The target was a helix-turn-helix domain protein.

Target sequence: MLGGDRLKFLRIYHSLTQKHMAECLGCSTRWIKGIERCEVIPTEKMYHDWLDCCYGLLKPREEKKTSKKAKVKNNSVKQ

Starting antibody Fv, numbered sequentially along each chain: VH: QVQLQESGPGLVKPSETLSLTCTVSGGSISSRNYVWTWIRQSPGKGLEWIGHINHRGATKYNPSLKSRLTISIDTSKTQFSLKLSSVTAADTAIYYCVREDVTTGFDIWGQGTMVTVSS VL: DIQMTQSPSSLSASVGDRVTITCQASQDIRNFLNWYQQKPGKAPKLLIYDASKLHTGVPSRFSGSGSGTDFTFTISSLQPEDIATYFCQHLYLMPPAFGGGTKVEIK

Backbone model:
């Protein structure tokens, strides 16, 4: 599993914002920043999703009108 | 010990399709930690990144070549391939298949194969 | 796109000399820069990644430094087997790009 420095490197290399990554992973940008500062250790699933997001296998979710469970904030990443 | 070997025709006619295959031996092609890459080197020019494919088939292409370029992967044969359509003399180069380690960079290279575009 | 400019384009030096090659990026690339060695008739070989980290099995006479736009590659004591062309390459933004190379010869 890559450290937070290398995950940040991959995001930048793929021209992704922290908000784009947060939306891919379904988390806040604060969580992304914590991972990149090595303050939080990502789970194995978050690590795989990070790589999949970088390499185009996982896309940011658009805001959807669905059940009340879908009242998450719009991310800052445009689609 | 992982080794990469390019194969394909060394001579291609203008307007036709350049087609190369890279065979990966001594290791798996299925890791998230590696990206399978094509790079070319023109005589007298520097090195040029063509594009890459990951273990699940996701691709990225150099914008300058994207409209003519297809990279594909066959994990059962441990191979990935390059097709470049509508070639011209500008596509004459040594073509390398390359393993990109996501932590370091282009860490394992094939020996390269010369492709000449000529009538 | 990010352009990489190497200098010099070629140099000749004696065995045991200190050799220095520079690389300049057209914009800030932090430390996301690699150095490669290409011996005549061979594929390039990764020597240094992240500007200063030696790749596995690379002799300690090779080193790198710099960040931002200006980077330096050094061979502390040139050996006969170091006859090669050396390339810098950024991995800051896609597409990655290589410098034009520096050919190193022995006098």
């Amino acid at each position: 599993m890559l450290g937070g420095d290398r995950l940040k490197f991959l995001r930048i290399y793929h021209s992704l914002t922290q908000k784009h990554m947060a939306e891919c992973l379904g988390c806040s940008t604060r969580w992304i920043k914590g991972i990149e500062r090595c303050e939080v250790i990502p789970t194995e699933k978050m690590y795989h999703d990070w790589l999949d997001c970088c390499y185009g296998l996982l896309k940011p979710r658009e805001e959807k009108k669905t059940s009340k469970k879908a009242k998450v904030k719009n991310n800052s990443v445009k689609q | 010990q992982v080794q990469l070997q390019e194969s394909g025709p060394g001579l291609v006619k203008p307007s036709e399709t350049l087609s190369l295959t890279c065979t990966v031996s001594g290791g798996s092609i299925s890791s998230r930690n590696y990206v399978w890459t094509w790079i070319r080197q023109s005589p007298g020019k520097g090195l040029e990144w063509i594009g890459h494919i990951n273990h699940r088939g996701a691709t990225k292409y150099n914008p300058s070549l994207k409209s003519r370029l297809t990279i594909s992967i066959d994990t059962s044969k441990t191979q990935f391939s390059l097709k470049l359509s509508s070639v011209t003399a500008a596509d004459t180069a040594i073509y390398y298949c390359v393993r990109e380690d996501v932590t370091t960079g282009f860490d394992i290279w094939g020996q390269g194969t010369m492709v000449t575009v000529s009538s | 796109d990010i352009q990489m400019t190497q200098s010099p384009s070629s140099l000749s030096a004696s065995v045991g000399d200190r050799v220095t090659i520079t690389c300049q990026a057209s914009q800030d690339i932090r430390n996301f820069l690699n150095w490669y060695q290409q011996k005549p008739g061979k594929a390039p070989k990764l020597l240094i990644y992240d500007a200063s980290k030696l790749h596995t099995g690379v002799p300690s006479r090779f080193s790198g430094s710099g960040s931002g736009t200006d980077f330096t590659f050094t061979i502390s004591s040139l050996q006969p087997e170091d006859i090669a062309t050396y390339f810098c390459q950024h991995l800051y933004l896609m597409p990655p790009a290589f410098g034009g190379g520096t050919k190193v010869e022995i006098k």

None of these binders was made or assayed, and all structures and outcomes are computational predictions.

## Mutant 1: VH N54Y

The binder carrying VH N54Y was predicted to be a far stronger hit than the starting design. The asparagine, in CDR-H2, had only grazed target Y55 and L57. Tyrosine packed against both, reached target L51 and D52, and hydrogen-bonded to D52. A large ring with a polar tip probably suited this patch, where an acid lies among hydrophobic side chains. Nearby, VH H55 gained a hydrogen bond to target D52, while VH R56 lost its salt bridge to that residue and VH N33 its hydrogen bond to target Y47. This mutant became the incumbent, the design on which the next mutation was made.

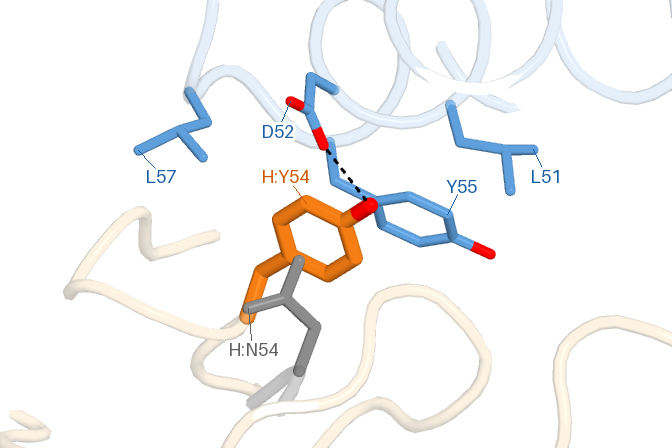
VH N54Y beside target L51, D52, Y55 and L57, with the old side chain in gray, the new one in orange and target residues in blue. Each close-up shows one of several predicted models, with close polar atoms joined by dashes; a bond that most other predictions lack is treated as absent in the text.

## Mutant 2: VH A58L

Following VH A58L, the modelled complex was less stable than the incumbent's. Leucine at this CDR-H2 position lay against target G56 and L57, just as alanine had, while VH K60 stopped packing on target Y55. The extra bulk found no new partner and may have disturbed its neighbours. Alanine was retained.

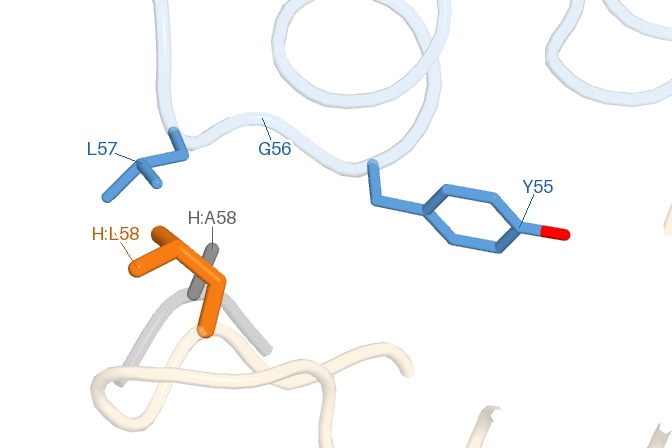
VH A58L with target Y55, G56 and L57.

## Mutant 3: VL L93T

With VL L93T in place, predicted binding was weaker than for the incumbent. The CDR-L3 leucine had packed against target I12, whereas the shorter, more polar threonine only brushed I12 and Y13. The loss of a hydrophobic pairing was a plausible cause, although VH H55 also lost its hydrogen bond to target D52. The mutation was discarded.

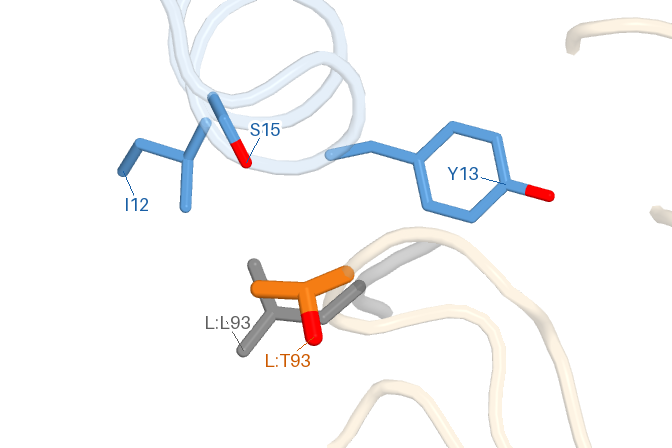
VL L93T with target I12, Y13 and S15.

## Mutant 4: VL Y92K

Swapped into the incumbent, VL Y92K left predicted binding essentially unaltered. The CDR-L3 tyrosine had rested on target F9, and lysine gave this up for marginal contact with target I12 and Y13. That aromatic pairing therefore appeared dispensable, perhaps because VL F32 also covered target F9. The incumbent stood.

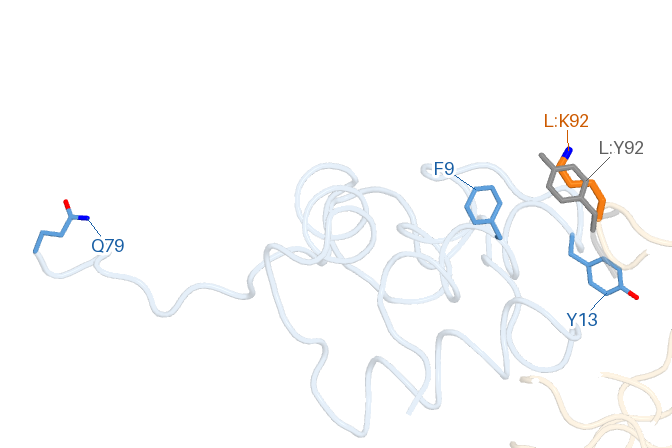
VL Y92K with target F9, Y13 and Q79.

## Mutant 5: VH H55F

If VH H55F were adopted, the prediction was that the incumbent would remain the better binder. The CDR-H2 histidine had hydrogen-bonded to target D52 and packed on target L57. Phenylalanine, which has no donor to offer a carboxylate, held no stable contact with the target. VH R56 recovered its salt bridge to target D52, but this apparently did not compensate, and the mutation was dropped.

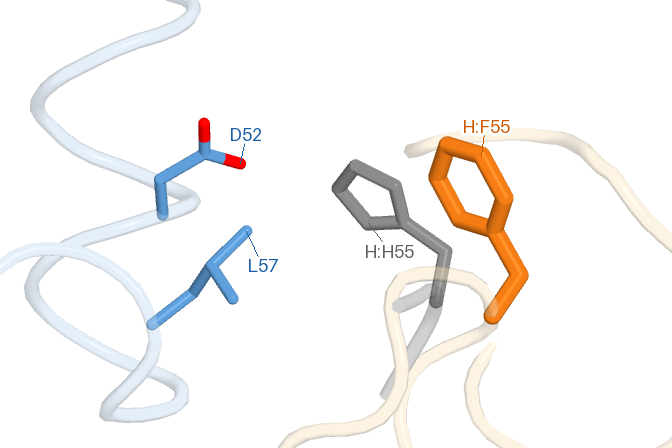
VH H55F with target D52 and L57.

## Mutant 6: VH Y54N+R56S

For VH Y54N+R56S, the computed outcome was strongly negative for binding. The restored asparagine touched only target L57, forfeiting the tyrosine's packing on target L51, D52 and Y55 and its hydrogen bond to D52. Serine packed on target L57 as arginine had. Hydrogen bonds from VH H55 to target D52 and from VH K60 to target H14 also vanished. Mutant 1 suggested that removing the tyrosine explained much of the decline, but the serine's share was unknown. Neither mutation was kept.

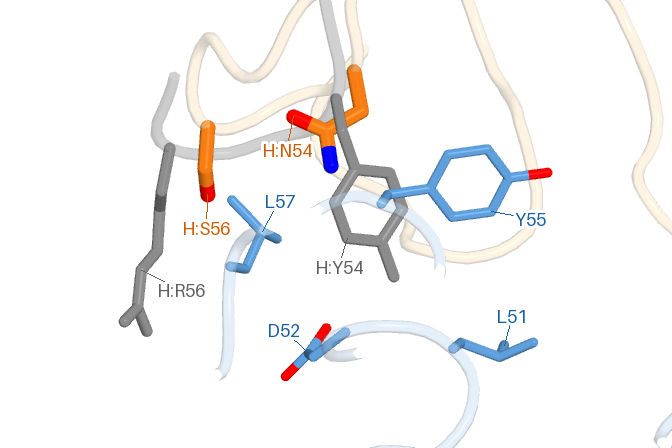
VH Y54N+R56S with target L51, D52, Y55 and L57.

## Mutant 7: VH N33F

The binder with VH N33F was predicted to be a hit comparable to the incumbent. This CDR-H1 asparagine no longer had a persistent target contact. Phenylalanine packed along the target helix at Y47, H48 and L51, and VH R32 gained a hydrogen bond to target H48. The contacts did not explain why the broader interface brought no benefit, and asparagine stayed.

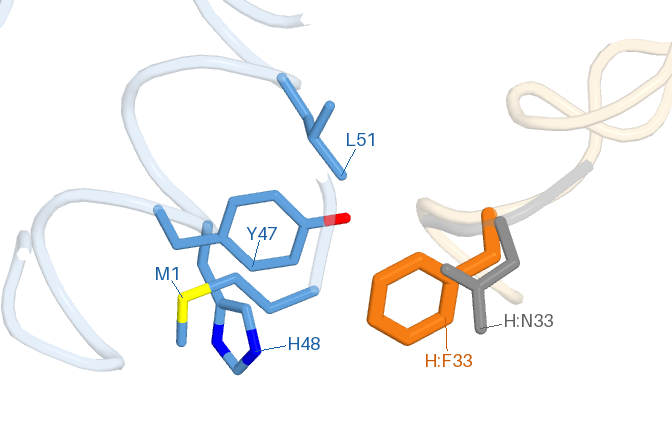
VH N33F with target M1, Y47, H48 and L51.

## Mutant 8: VL F32W

After VL F32W, the modelled complex was about as stable as before. In CDR-L1, phenylalanine had packed on target R6 and F9, while tryptophan packed on F9 and I12. Around it, VL L91 gained contact with target F9 as VL R30 and Y92 lost theirs. The larger ring seemed to redistribute the packing without improving it, and it was not carried forward.

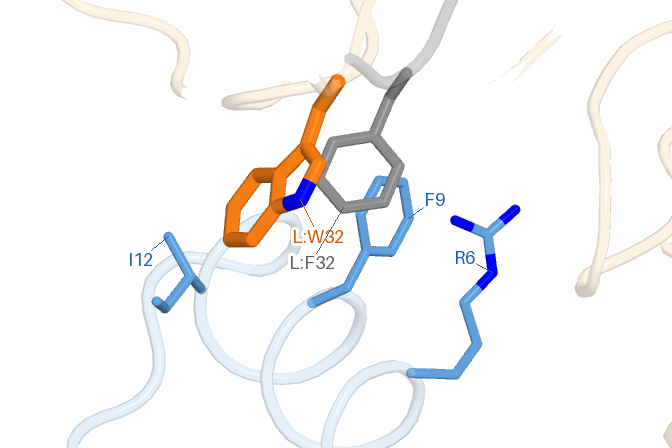
VL F32W with target R6, F9 and I12.

## Mutant 9: VL M94Y

With VL M94Y present, binding was predicted to be much weaker than for the incumbent. The CDR-L3 methionine had packed on target Y13 and H14 and made a main-chain hydrogen bond with the backbone of Y13. Tyrosine kept the packing and hydrogen-bonded to target H14, but the backbone link was gone. So were the hydrogen bonds from VH K60 to target H14 and from VH Y54 to target D52. A rigid ring may have shifted the binder where flexible methionine had fitted, and new hydrogen bonds to target R6 and Y47 did not offset this. Methionine was retained.

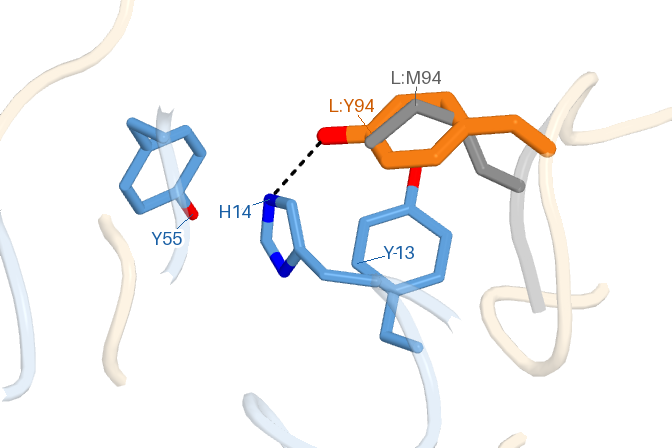
VL M94Y with target Y13, H14 and Y55.

## Mutant 10: VH H55R

Introduced into the incumbent, VH H55R boosted predicted binding. Arginine preserved the histidine's packing on target L57 and replaced its hydrogen bond to target D52 with a salt bridge. With no other contacts changing, a full positive charge beside the aspartate was the likely source of the gain, in keeping with the decline seen for nonpolar phenylalanine. This mutant became the incumbent.

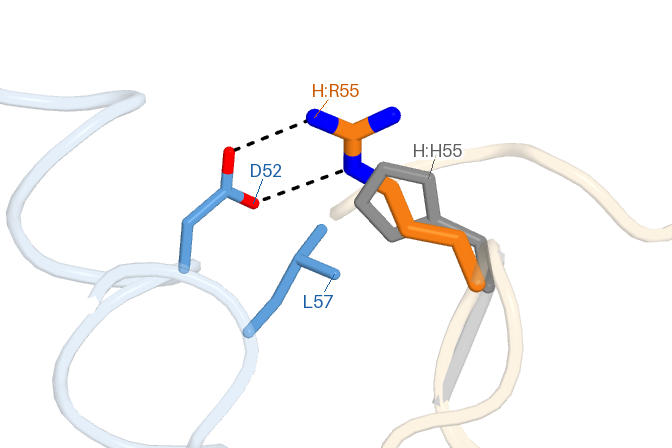
VH H55R with target D52 and L57.

## Mutant 11: VH Y54H

Were VH Y54H to go ahead, the incumbent was expected to be by far the better binder. Histidine still packed on target Y55 and L57 but neither touched nor hydrogen-bonded to target D52. The salt bridges from VH R32 and R55 to that aspartate disappeared too. Like asparagine, histidine was probably too short for this position, where tyrosine appeared to support the whole network around the acid. Tyrosine remained.

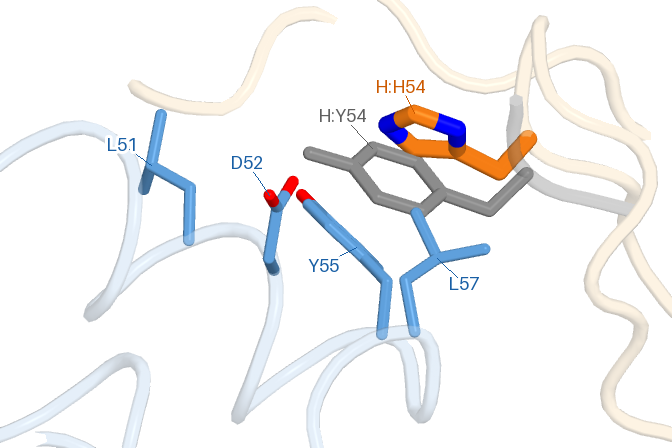
VH Y54H with target L51, D52, Y55 and L57.

## Mutant 12: VH V35P+T103S

The computed effect of VH V35P+T103S on binding was roughly flat. Proline in CDR-H1 packed on target Y55 as valine had. Serine in CDR-H3 kept the threonine's backbone hydrogen bond to target R6 but, being a methyl group smaller, lost contact with target L2. Both positions seemed tolerant, although opposing effects could have cancelled. The incumbent was unchanged.

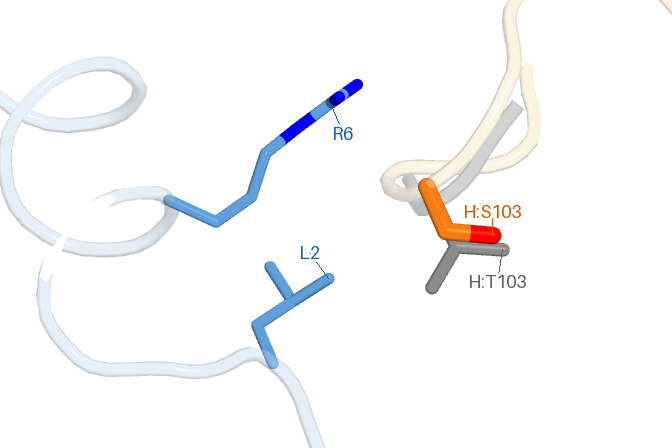
VH T103S with target L2 and R6.

## Mutant 13: VH R55K + VL L93F

The binder combining VH R55K + VL L93F was a weaker predicted hit than the incumbent. Lysine preserved the salt bridge to target D52 and the packing on target L57, and phenylalanine met target I12 as leucine had. The contacts thus offered no explanation, and neither mutation could be singled out. Both were set aside.

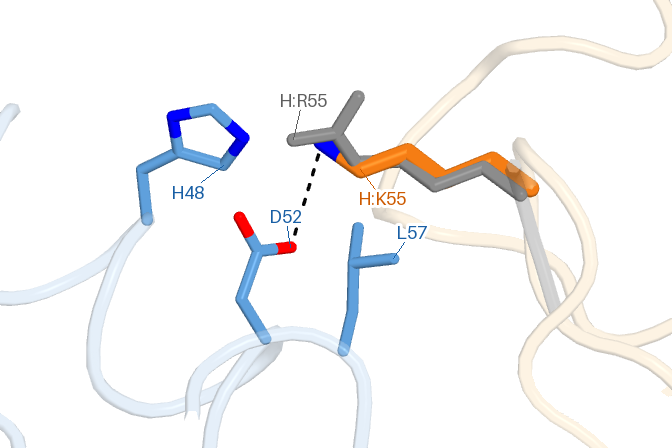
VH R55K with target H48, D52 and L57.

## Mutant 14: VH V102I + VL L91S

Following VH V102I + VL L91S, the complex was predicted to be more stable than the incumbent's. In CDR-H3, valine had packed only on target Y55, whereas the longer isoleucine also reached target L2 and L51. In CDR-L3, serine kept only a trace of the leucine's contact with target Y13. Fuller hydrophobic packing by isoleucine was an attractive explanation, but neither mutation was tried alone. Both passed into the new incumbent.

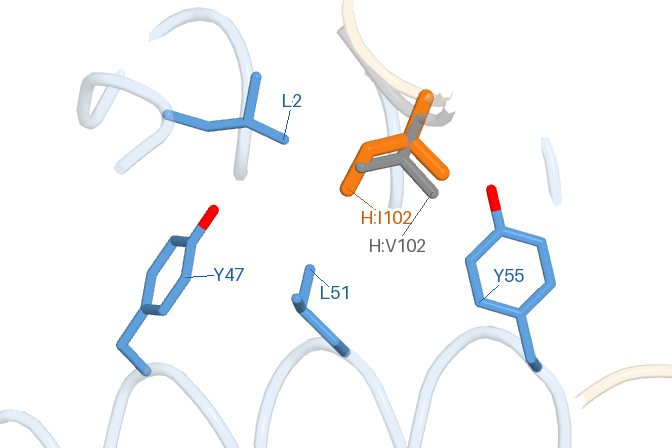
VH V102I with target L2, Y47, L51 and Y55.

## Mutant 15: VL Y92W+L93I

With VL Y92W+L93I in place, predicted binding was about the same as for the incumbent. Tryptophan extended the tyrosine's packing from target F9 to I12, while isoleucine lost the leucine's hold on I12 and merely skimmed target I12, Y13 and S15. VL R30 and F32 lost packing on target F9 and R6, respectively. Gains and losses may have balanced, and the pair was not adopted.

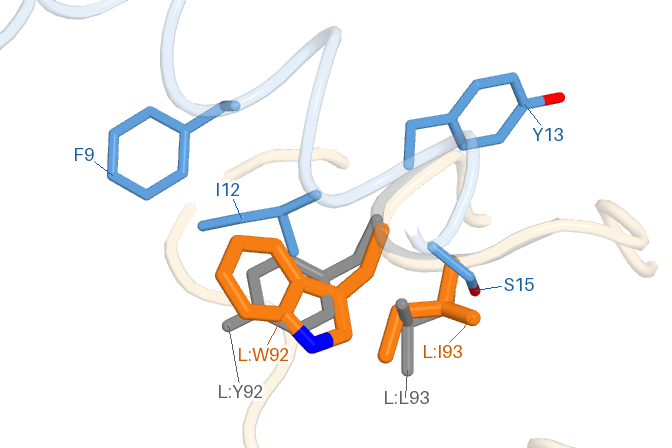
VL Y92W+L93I with target F9, I12, Y13 and S15.

## The resulting design

The best design was mutant 14, carrying VH N54Y+H55R+V102I and VL L91S. It was predicted to bind far better than the starting design, and its interface was modelled with confidence.

Final sequence: VH: QVQLQESGPGLVKPSETLSLTCTVSGGSISSRNYVWTWIRQSPGKGLEWIGHIYRRGATKYNPSLKSRLTISIDTSKTQFSLKLSSVTAADTAIYYCVREDITTGFDIWGQGTMVTVSS VL: DIQMTQSPSSLSASVGDRVTITCQASQDIRNFLNWYQQKPGKAPKLLIYDASKLHTGVPSRFSGSGSGTDFTFTISSLQPEDIATYFCQHSYLMPPAFGGGTKVEIK

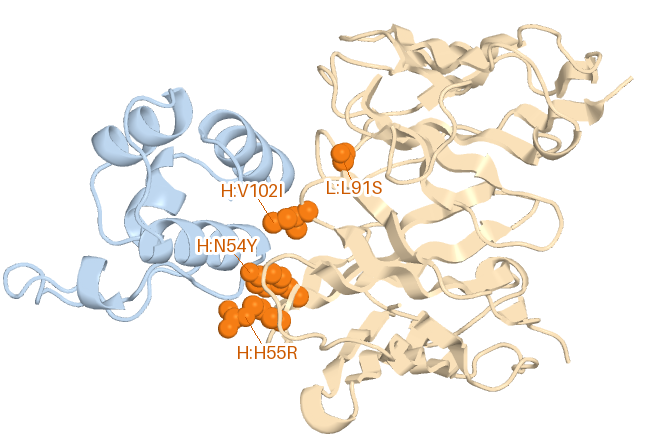
The whole final complex, with the target in pale blue, the binder in pale orange and the side chains that differ from the start as orange spheres.

Above all, the predictions favored close engagement of target D52, Y55 and L57. This called for tyrosine at VH 54, long enough to pack across the patch and hydrogen-bond to the acid, and arginine at VH 55 to pair with its charge. VH R32 supplied another salt bridge, and VH I102 offered an aliphatic side chain to target L2, L51 and Y55, though its benefit was seen only alongside VL S91.

On the target's other helix, the predictions favored flexible methionine at VL 94, with its backbone bonded to target Y13, and leucine at VL 93 against target I12. The final model also joined VH K60 to target H14 and C54, and VL D50 to target R6, but neither binder residue was varied.

The changes to avoid were shorter side chains at VH 54, a nonpolar ring at VH 55, leucine's bulk at VH 58, threonine at VL 93 and tyrosine at VL 94. Larger aromatics at VH 33, VL 32 and VL 92 made new contacts without a predicted gain.